Engineer: What surface does this nanobody cover? Its target is a TIGR03668 family PPOX class F420-dependent oxidoreductase from an Acidobacteriota bacterium.

The target sequence is: MALRVMALRIMPLRIMPLRIMPLRIMPLRIPGPFKKKLTSARVARLATMDGRSPYLVPVCFAFDGKHIYTAIDKKPKKSRVKELQRVRNIRVNPQVALILDEYDEDWSKLWYMLVRGPADLIKDSERDRSRAIQLLRRKYPQYRMGLLADDSQVIRITPEKIVCWGKP

The starting nanobody is: QVQLVESGGGLVQPGGRLRLSCAASGFTSRIWSMQWYRQSPGTERELVAAIQIRSGDTDYGDSVKGRFTISRDNAKTTVYLEMNSLKPEDTATYYCSAWASFNRYWGRGTQVTVSS

Backbone model:
Amino acid sequence: MALRVMALRIMPLRIMPLRIMPLRIMPLRIPGPFKKKLTSARVARLATMDGRSPYLVPVCFAFDGKHIYTAIDKKPKKSRVKELQRVRNIRVNPQVALILDEYDEDWSKLWYMLVRGPADLIKDSERDRSRAIQLLRRKYPQYRMGLLADDSQVIRITPEKIVCWGKP
Amino acid sequence: QVQLVESGGGLVQPGGRLRLSCAASGFTSRIWSMQWYRQSPGTERELVAAIQIRSGDTDYGDSVKGRFTISRDNAKTTVYLEMNSLKPEDTATYYCSAWASFNRYWGRGTQVTVSS
Repeated sequence: MALRVMALRIMPLRIMPLRIMPLRIMPLRIPGPFKKKLTSARVARLATMDGRSPYLVPVCFAFDGKHIYTAIDKKPKKSRVKELQRVRNIRVNPQVALILDEYDEDWSKLWYMLVRGPADLIKDSERDRSRAIQLLRRKYPQYRMGLLADDSQVIRITPEKIVCWGKP
Repeated sequence: QVQLVESGGGLVQPGGRLRLSCAASGFTSRIWSMQWYRQSPGTERELVAAIQIRSGDTDYGDSVKGRFTISRDNAKTTVYLEMNSLKPEDTATYYCSAWASFNRYWGRGTQVTVSS
């Protein structure tokens, strides 16, 4: 009966009673307030490995209830054909981490959400890529102004472990 | 009983061809990516090729681009390395690796020797 709530180790107000199944096998459960933050938050930080060290960048992202998507936008024409480091990293090591948070001067309002899991690149012909691009354009009007092309590369993150802390 | 089993190594003359296979078995988690690495005595393992299992997206080390091709079978349980225009510097032990969930797995390796 000493049921351990998965990764919600710092929620001081409540006890999550419902865990008798292995985390890896069952679908992940995201508390409702944190699920809303995956929809509303504007920037996340995405960590990938560049061989032996972490590589961290801010990203725009969209959540469809199951996966997190972030795209490689095509704004400013750098004329470089070299792929971004995070794309190269994911091909060699698909394990990524993504964190969301909000700072507030009232520290009782602080929260963060750390997502860990594999990432992959959606194939150009996949219906999932088109849907991910539509989700991103809906969330970020700036993408509708030509900053995100229909053929942009999309990183798909499949959450496998999530830590939620605070009161969002 | 997770296993990665490489096969297809051997001795070949410069300019020759080989095809390596890596069969994955015993995995209870989805395999997200597989790779070929190689190592010569006295050196660190280096990436030769990588493939994302779902999408088929690939990447290659600079020294093998244009000569080597990584692919997967339709069942997505075996990956291959087609090696063309082989050079003496391609001589190495070739290792298969795979990522499943938070873990990386290695095969035992297969020897490729390119010499006259």

Analyst: It covers a patch of strands, loops and helix, including the target's Arg91 to Gln95, Arg116 to Lys123, and Glu160 and Lys161. Numbering runs sequentially along each chain, without an antibody scheme. All structures are model-generated, and the binding effects are predicted from them rather than measured.

Engineer: What happens with Ser55Phe and Trp99Thr?

Analyst: Ser55, in the binder's CDR2, hydrogen-bonds to the target's Leu121 backbone and to Lys123. Trp99, in CDR3, bonds to the target's Val92 backbone and lies against Asn93, Pro94 and Gln95. Predicted affinity falls sharply, and no reliable pose emerges. Lost hydrogen bonds or the missing ring could be responsible.

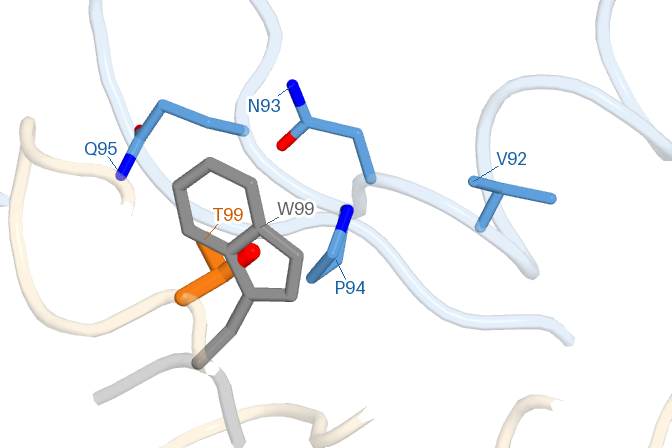
Trp99Thr beside target Val92 to Gln95, with the old side chain gray, the new one orange and target residues blue. Only one of the repeated predictions is pictured each time, with dashes for its possible hydrogen bonds; the discussion ignores those that don't recur across predictions.

Engineer: And Ala50Tyr with Trp99Asn?

Analyst: Ala50, in CDR2, only grazes the target's Arg91, while Trp99 covers the stretch around Pro94. The predicted loss is large, again without a dependable pose. Asparagine probably cannot replace the ring's broad surface, and tyrosine may crowd position 50.

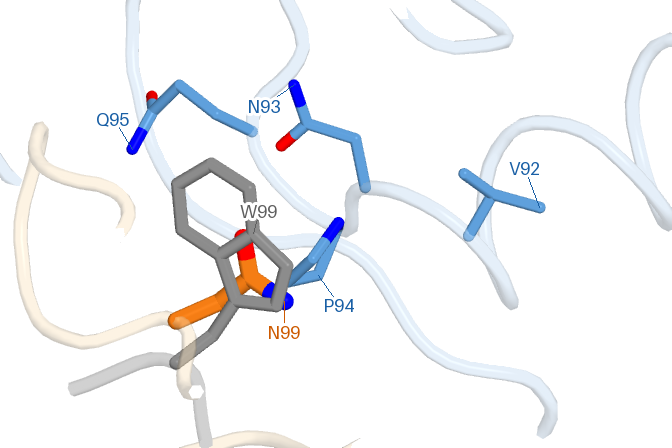
Trp99Asn with target Val92, Asn93, Pro94 and Gln95.

Engineer: How about Gln52Glu with Ser55His?

Analyst: Gln52, in CDR2, rests on the target's Asp120 and, like Ser55, bonds to the Leu121 backbone. The pair is predicted to impair binding. The pose is uncertain, but glutamate would bring negative charge near Asp120, and histidine may be too bulky for serine's place.

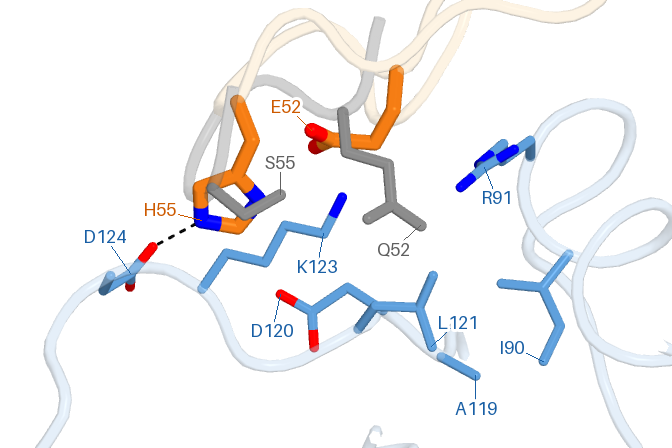
Gln52Glu and Ser55His near target Asp120, Leu121 and Lys123.

Engineer: What do Ser29Thr and Ala50Arg do?

Analyst: Ser29, in CDR1, has no lasting target contact, and Ala50 sits at the edge of the target's Arg91. This design is predicted to bind far worse and has no trustworthy pose. I suspect the long, positive side chain beside Arg91, though it is not tested alone.

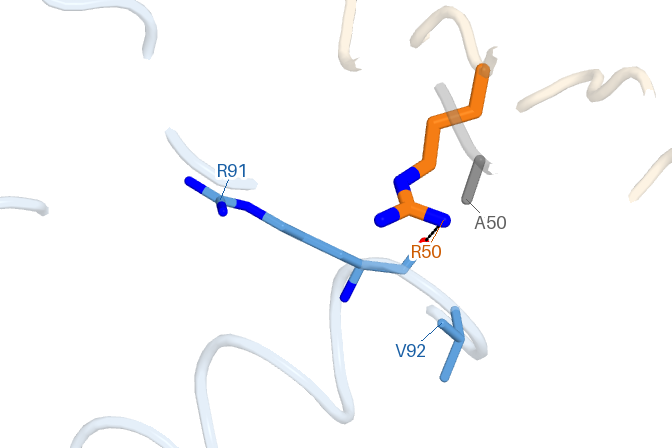
Ala50Arg beside target Arg91 and Val92.

Engineer: What about Ser29Asp with Phe102Ser?

Analyst: Ser29 is clear of the target, whereas Phe102, in CDR3, lies against its Gln95, Arg116, Glu160 and Lys161. Predicted affinity is about unchanged, so the starting design remains the current lead. Asp29 makes no steady contact, and Ser102 just brushes Gln95 and Glu160. New contacts may compensate, with binder Trp32 reaching target Asp120 and binder Gln35 and Leu47 engaging Val92.

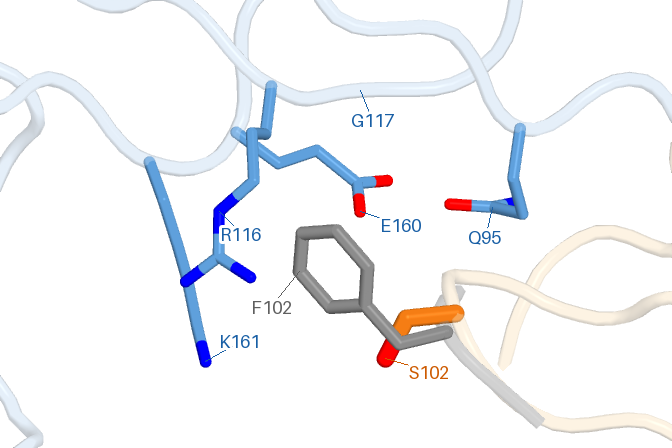
Phe102Ser with target Gln95, Arg116, Glu160 and Lys161.

Engineer: And Ser55Ala with Phe102Trp?

Analyst: Ser55 supplies hydrogen bonds at the target's Leu121 and Lys123, and Phe102 spans Gln95 to Lys161 across the strands. The result is a predicted loss. Ala55 keeps only faint contacts. Trp102 meets target Gly117 but leaves Glu160, and binder Ser101 loses its bond to that glutamate. Either the missing hydroxyl or the larger ring could account for it.

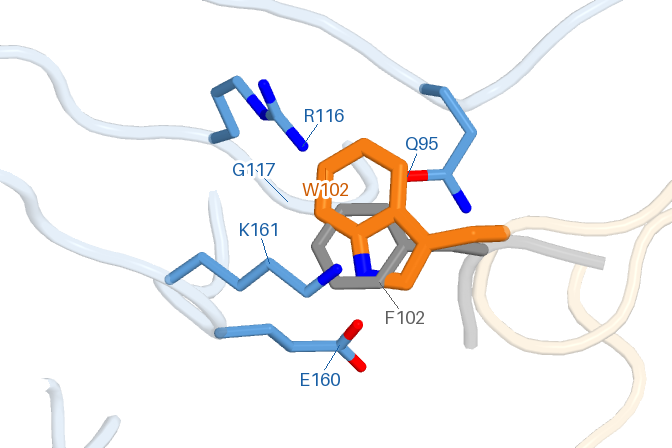
Phe102Trp with target Gln95, Arg116, Gly117, Glu160 and Lys161.

Engineer: What follows from Gln52Asn with Ser55His?

Analyst: Both original residues bond to the target's Leu121 backbone. Replacing them is predicted to impair binding severely, and the pose is unresolved. This fares worse than Glu52 with the same histidine, perhaps because the shorter asparagine has too little reach.

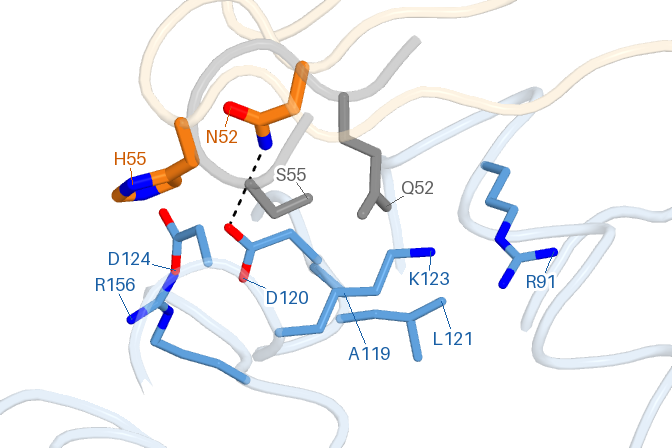
Gln52Asn and Ser55His near target Asp120, Leu121 and Lys123.

Engineer: How do Ser29Tyr and Trp99Phe fare?

Analyst: Ser29 has no regular partner, while Trp99 both packs on the target and bonds to its Val92 backbone. Predicted binding holds roughly level. Tyr29 stays unengaged, and Phe99 gives up the bond but still covers Asn93, Pro94 and Gln95. Binder Ser101 loses its Glu160 bond, while Ser33, Gln35 and Leu47 gain contacts. Alongside the threonine and asparagine designs, this suggests that the ring matters more than its hydrogen bond.

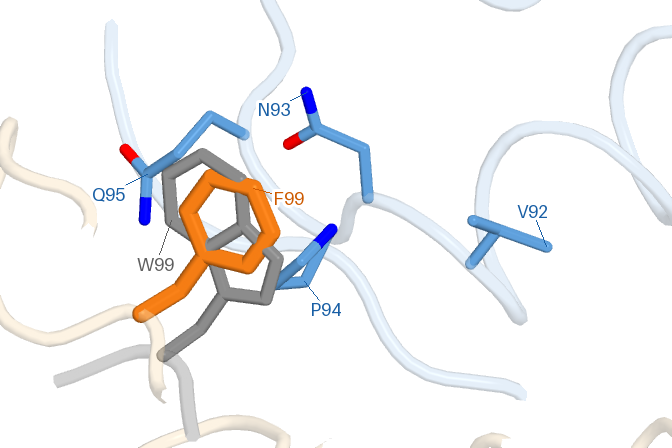
Trp99Phe against target Val92, Asn93, Pro94 and Gln95.

Engineer: What about Ser29Asp with Leu47Ile?

Analyst: Ser29 lies off the interface, and framework Leu47 lightly touches the target's Val92. There is no clear predicted change. Asp29 remains free and Ile47 packs against Val92. Binder Ser33 and Gln35 gain contacts as Ser101 loses its Glu160 bond. Either hydrophobic side chain seems to suit the valine.

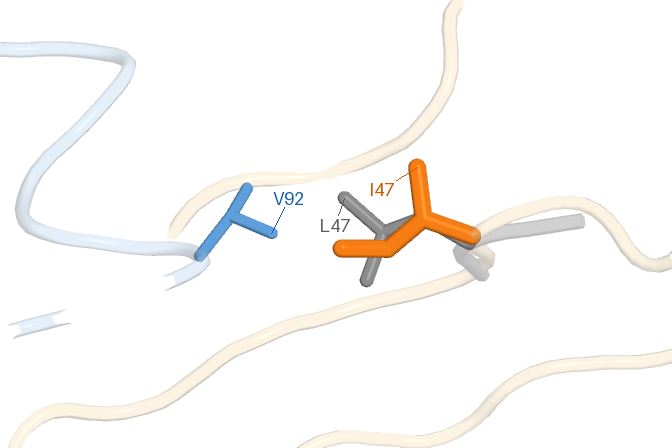
Leu47Ile beside target Val92.

Engineer: And Ser29Ala with Ser101Thr?

Analyst: Ser29 has no stable partner. Ser101, in CDR3, bonds to the target's Gln95 through its backbone and also to Glu160. Predicted affinity stays much the same. Ala29 finds no partner either, and Thr101 keeps only the Gln95 bond. The Glu160 bond may be dispensable, or offset by added contacts from binder Trp32, Gln35 and Leu47.

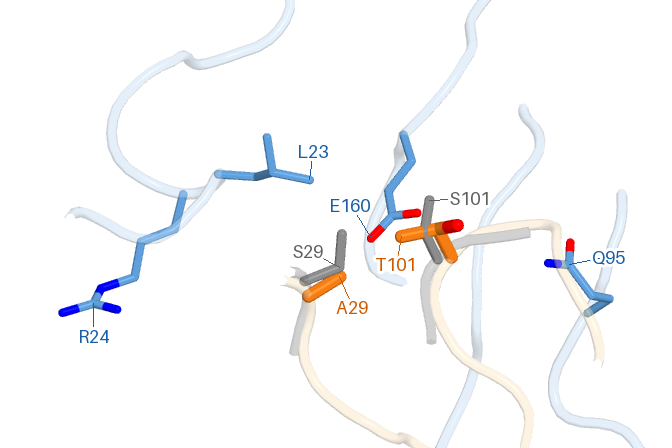
Ser101Thr and Ser29Ala, with target Leu23, Arg24, Gln95 and Glu160.

Engineer: What happens when Gln52Asn joins Ser55Phe?

Analyst: Gln52 and Ser55 together hold the target's Asp120 to Lys123 stretch. Predicted affinity drops steeply, with no convincing pose. Neither new side chain is likely to reproduce the bonds to Leu121, and phenylalanine may not fit, but their effects cannot be separated.

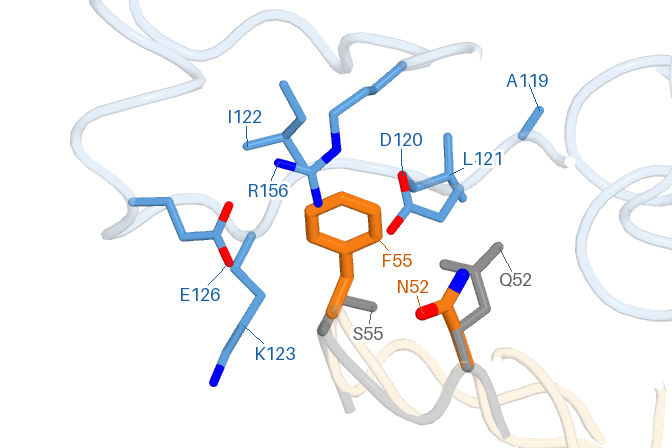
Gln52Asn and Ser55Phe laid onto the current lead's pose, near target Asp120, Leu121 and Lys123.

Engineer: How about Ser101Arg with Phe102Leu?

Analyst: Both original residues contact the target's Gln95 and Glu160, and Phe102 also reaches Arg116 and Lys161. The design is predicted to bind about equally well. Arg101 keeps the backbone bond and forms a salt bridge with Glu160, but approaches the target's positive Arg24. Leu102 packs only on Glu160 and Lys161, and binder Trp99 loses its Val92 bond. These gains and losses plausibly cancel.

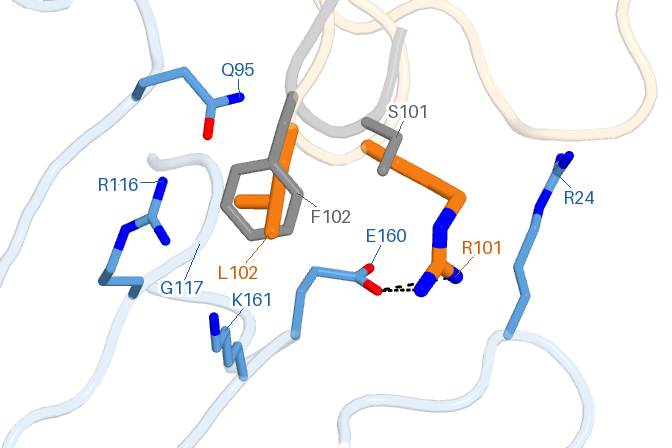
Ser101Arg and Phe102Leu with target Arg24, Gln95, Glu160 and Lys161.

Engineer: And Ser29Asp with Phe102Tyr?

Analyst: Ser29 makes no steady contact, and Phe102 packs on the target's Gln95, Arg116, Glu160 and Lys161. This design is predicted to bind worse. Tyr102 bonds to the Arg116 backbone but no longer packs on Glu160. Since Asp29 stays unengaged and appears in two neutral designs, tyrosine is the likelier cause. Like tryptophan, it may be too large to sit as phenylalanine does.

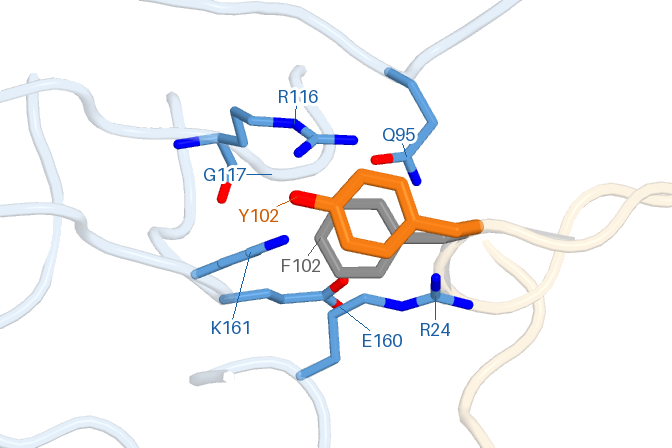
Phe102Tyr with target Gln95, Arg116, Glu160 and Lys161.

Engineer: What about Gln52His with Phe102Tyr?

Analyst: Gln52 contacts the target's Asp120 and Leu121, while Phe102 lies over Gln95 and its neighbours. A large predicted loss follows, without a credible pose. It exceeds the loss in the previous Tyr102 design, suggesting that a rigid ring suits position 52 poorly. The starting design is still the current lead.

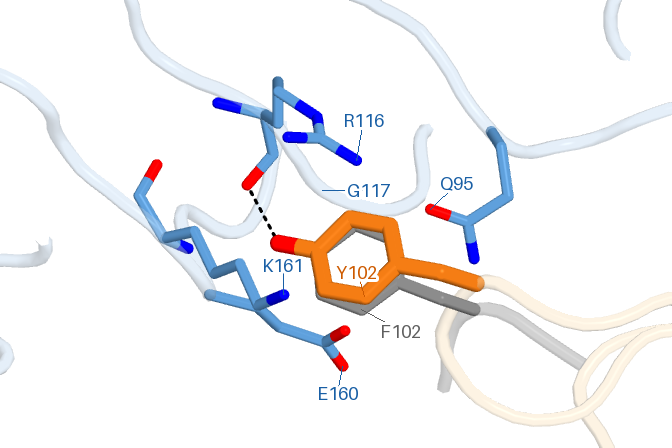
Phe102Tyr near target Gln95, Arg116, Gly117 and Lys161.

Engineer: What do Asp57Ser and Thr58Ala do?

Analyst: Both are in CDR2, where Asp57 packs and forms a salt bridge with the target's Arg91, which Thr58 only skims. The pair is predicted to improve binding and becomes the current lead. Ser57 hydrogen-bonds to Arg91, and Ala58 still skims it. Binder Ala50 and Gln35 engage target Val92, and Ser33 meets Pro94. Smaller residues may let the loop settle closer, but some of these contacts also arise in neutral designs, so they do not fully explain the gain.

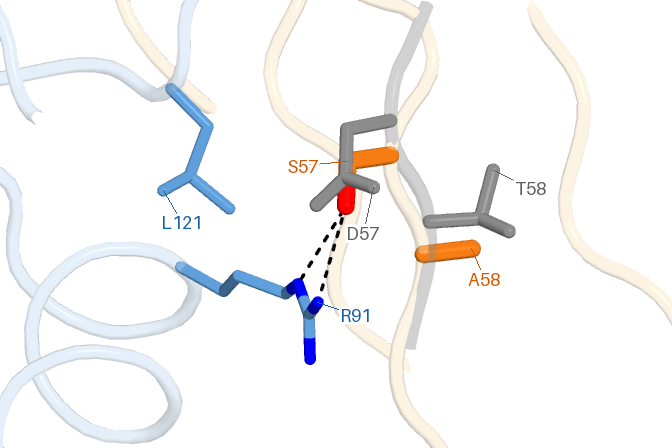
Asp57Ser and Thr58Ala with target Arg91 and Leu121.

Engineer: On that background, what about Trp32Tyr and Gln52Met?

Analyst: Trp32, in CDR1, rests on the target's Pro94, Pro118 and Thr158. Gln52 here packs on Arg91 and Asp120 and bonds to Leu121. Predicted affinity rises, and both replacements join the current lead. Tyr32 keeps the prolines and trades Thr158 for Asp120. Met52 gives up the hydrogen bond and nestles against Ile90, Arg91 and Leu121, which plausibly suit a flexible, nonpolar chain. Binder Arg30 gains a salt bridge to Asp120, though near the target's positive Arg156, and Ser33 bonds to the Arg91 backbone. Binder Arg54 stops packing on Arg156. Neither replacement can take sole credit.

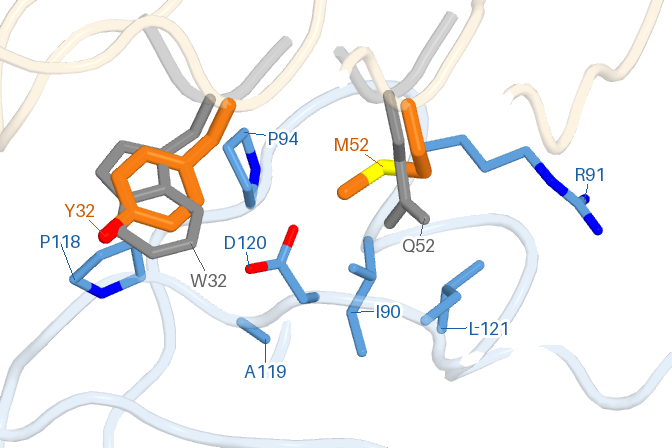
Trp32Tyr and Gln52Met with target Ile90, Arg91, Pro94, Pro118, Asp120 and Leu121.

Engineer: And Ala50Met with Arg54Gly?

Analyst: Ala50 now packs on the target's Arg91 and Val92, while Arg54, in CDR2, sits near the like-charged Arg156. The predicted loss is large, so the current lead stands. Met50 keeps only Arg91, Gly54 has no steady contact, and binder Arg30 and Tyr32 both lose Asp120. Bulk at 50 may displace the binder, consistent with the tyrosine and arginine designs, or glycine may loosen the loop.

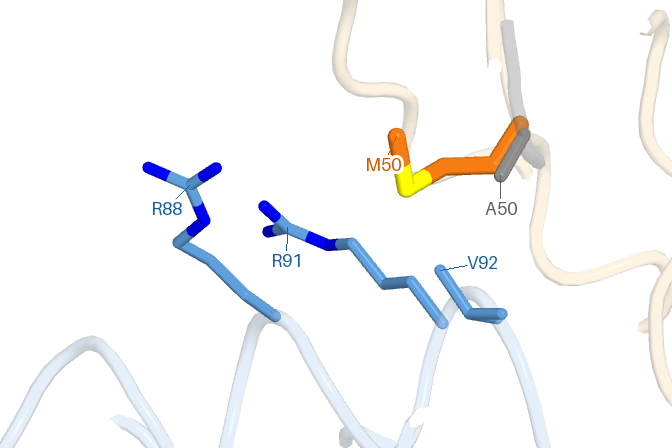
Ala50Met beside target Arg88, Arg91 and Val92.

Engineer: Which design comes out best overall?

Analyst: The one carrying Trp32Tyr, Gln52Met, Asp57Ser and Thr58Ala. It is predicted to bind far better than the start, with a confidently modelled interface.

Its sequence is: QVQLVESGGGLVQPGGRLRLSCAASGFTSRIYSMQWYRQSPGTERELVAAIMIRSGSADYGDSVKGRFTISRDNAKTTVYLEMNSLKPEDTATYYCSAWASFNRYWGRGTQVTVSS

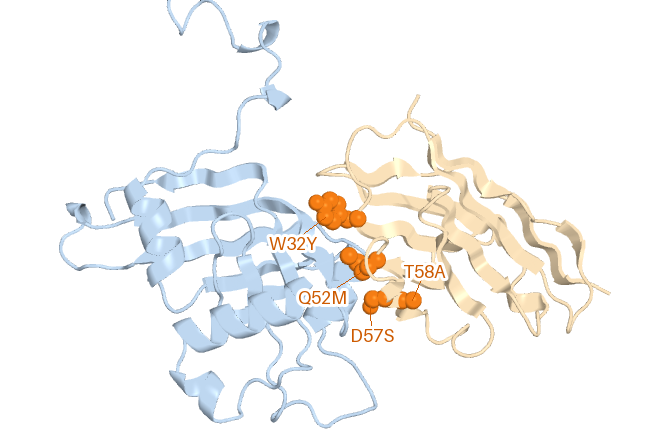
The final complex, with the target pale blue, the binder pale orange and the side chains that differ from the start as orange spheres.

Engineer: So what does this target want from a binder?

Analyst: The predictions favor aromatic rings at binder positions 32 and 99, flanking the target's Pro94, and flexible methionine at 52 against Ile90 and Leu121. They favor small residues at 50, 55, 57 and 58, with serines bonding to Leu121 and Arg91. In the best model, binder Gln35 bonds to the Arg91 and Val92 backbone, Asp59 pairs with Arg88 and Arg91, and Arg30 pairs with Asp120.

Binder positions 29, 47 and 101 look tolerant, and 102 accepts phenylalanine or smaller residues. The predictions discourage bulk at 50 or 55, glutamate, asparagine or histidine at 52, small polar residues at 99, and larger rings at 102. Because every replacement comes paired with another, these preferences remain inferences.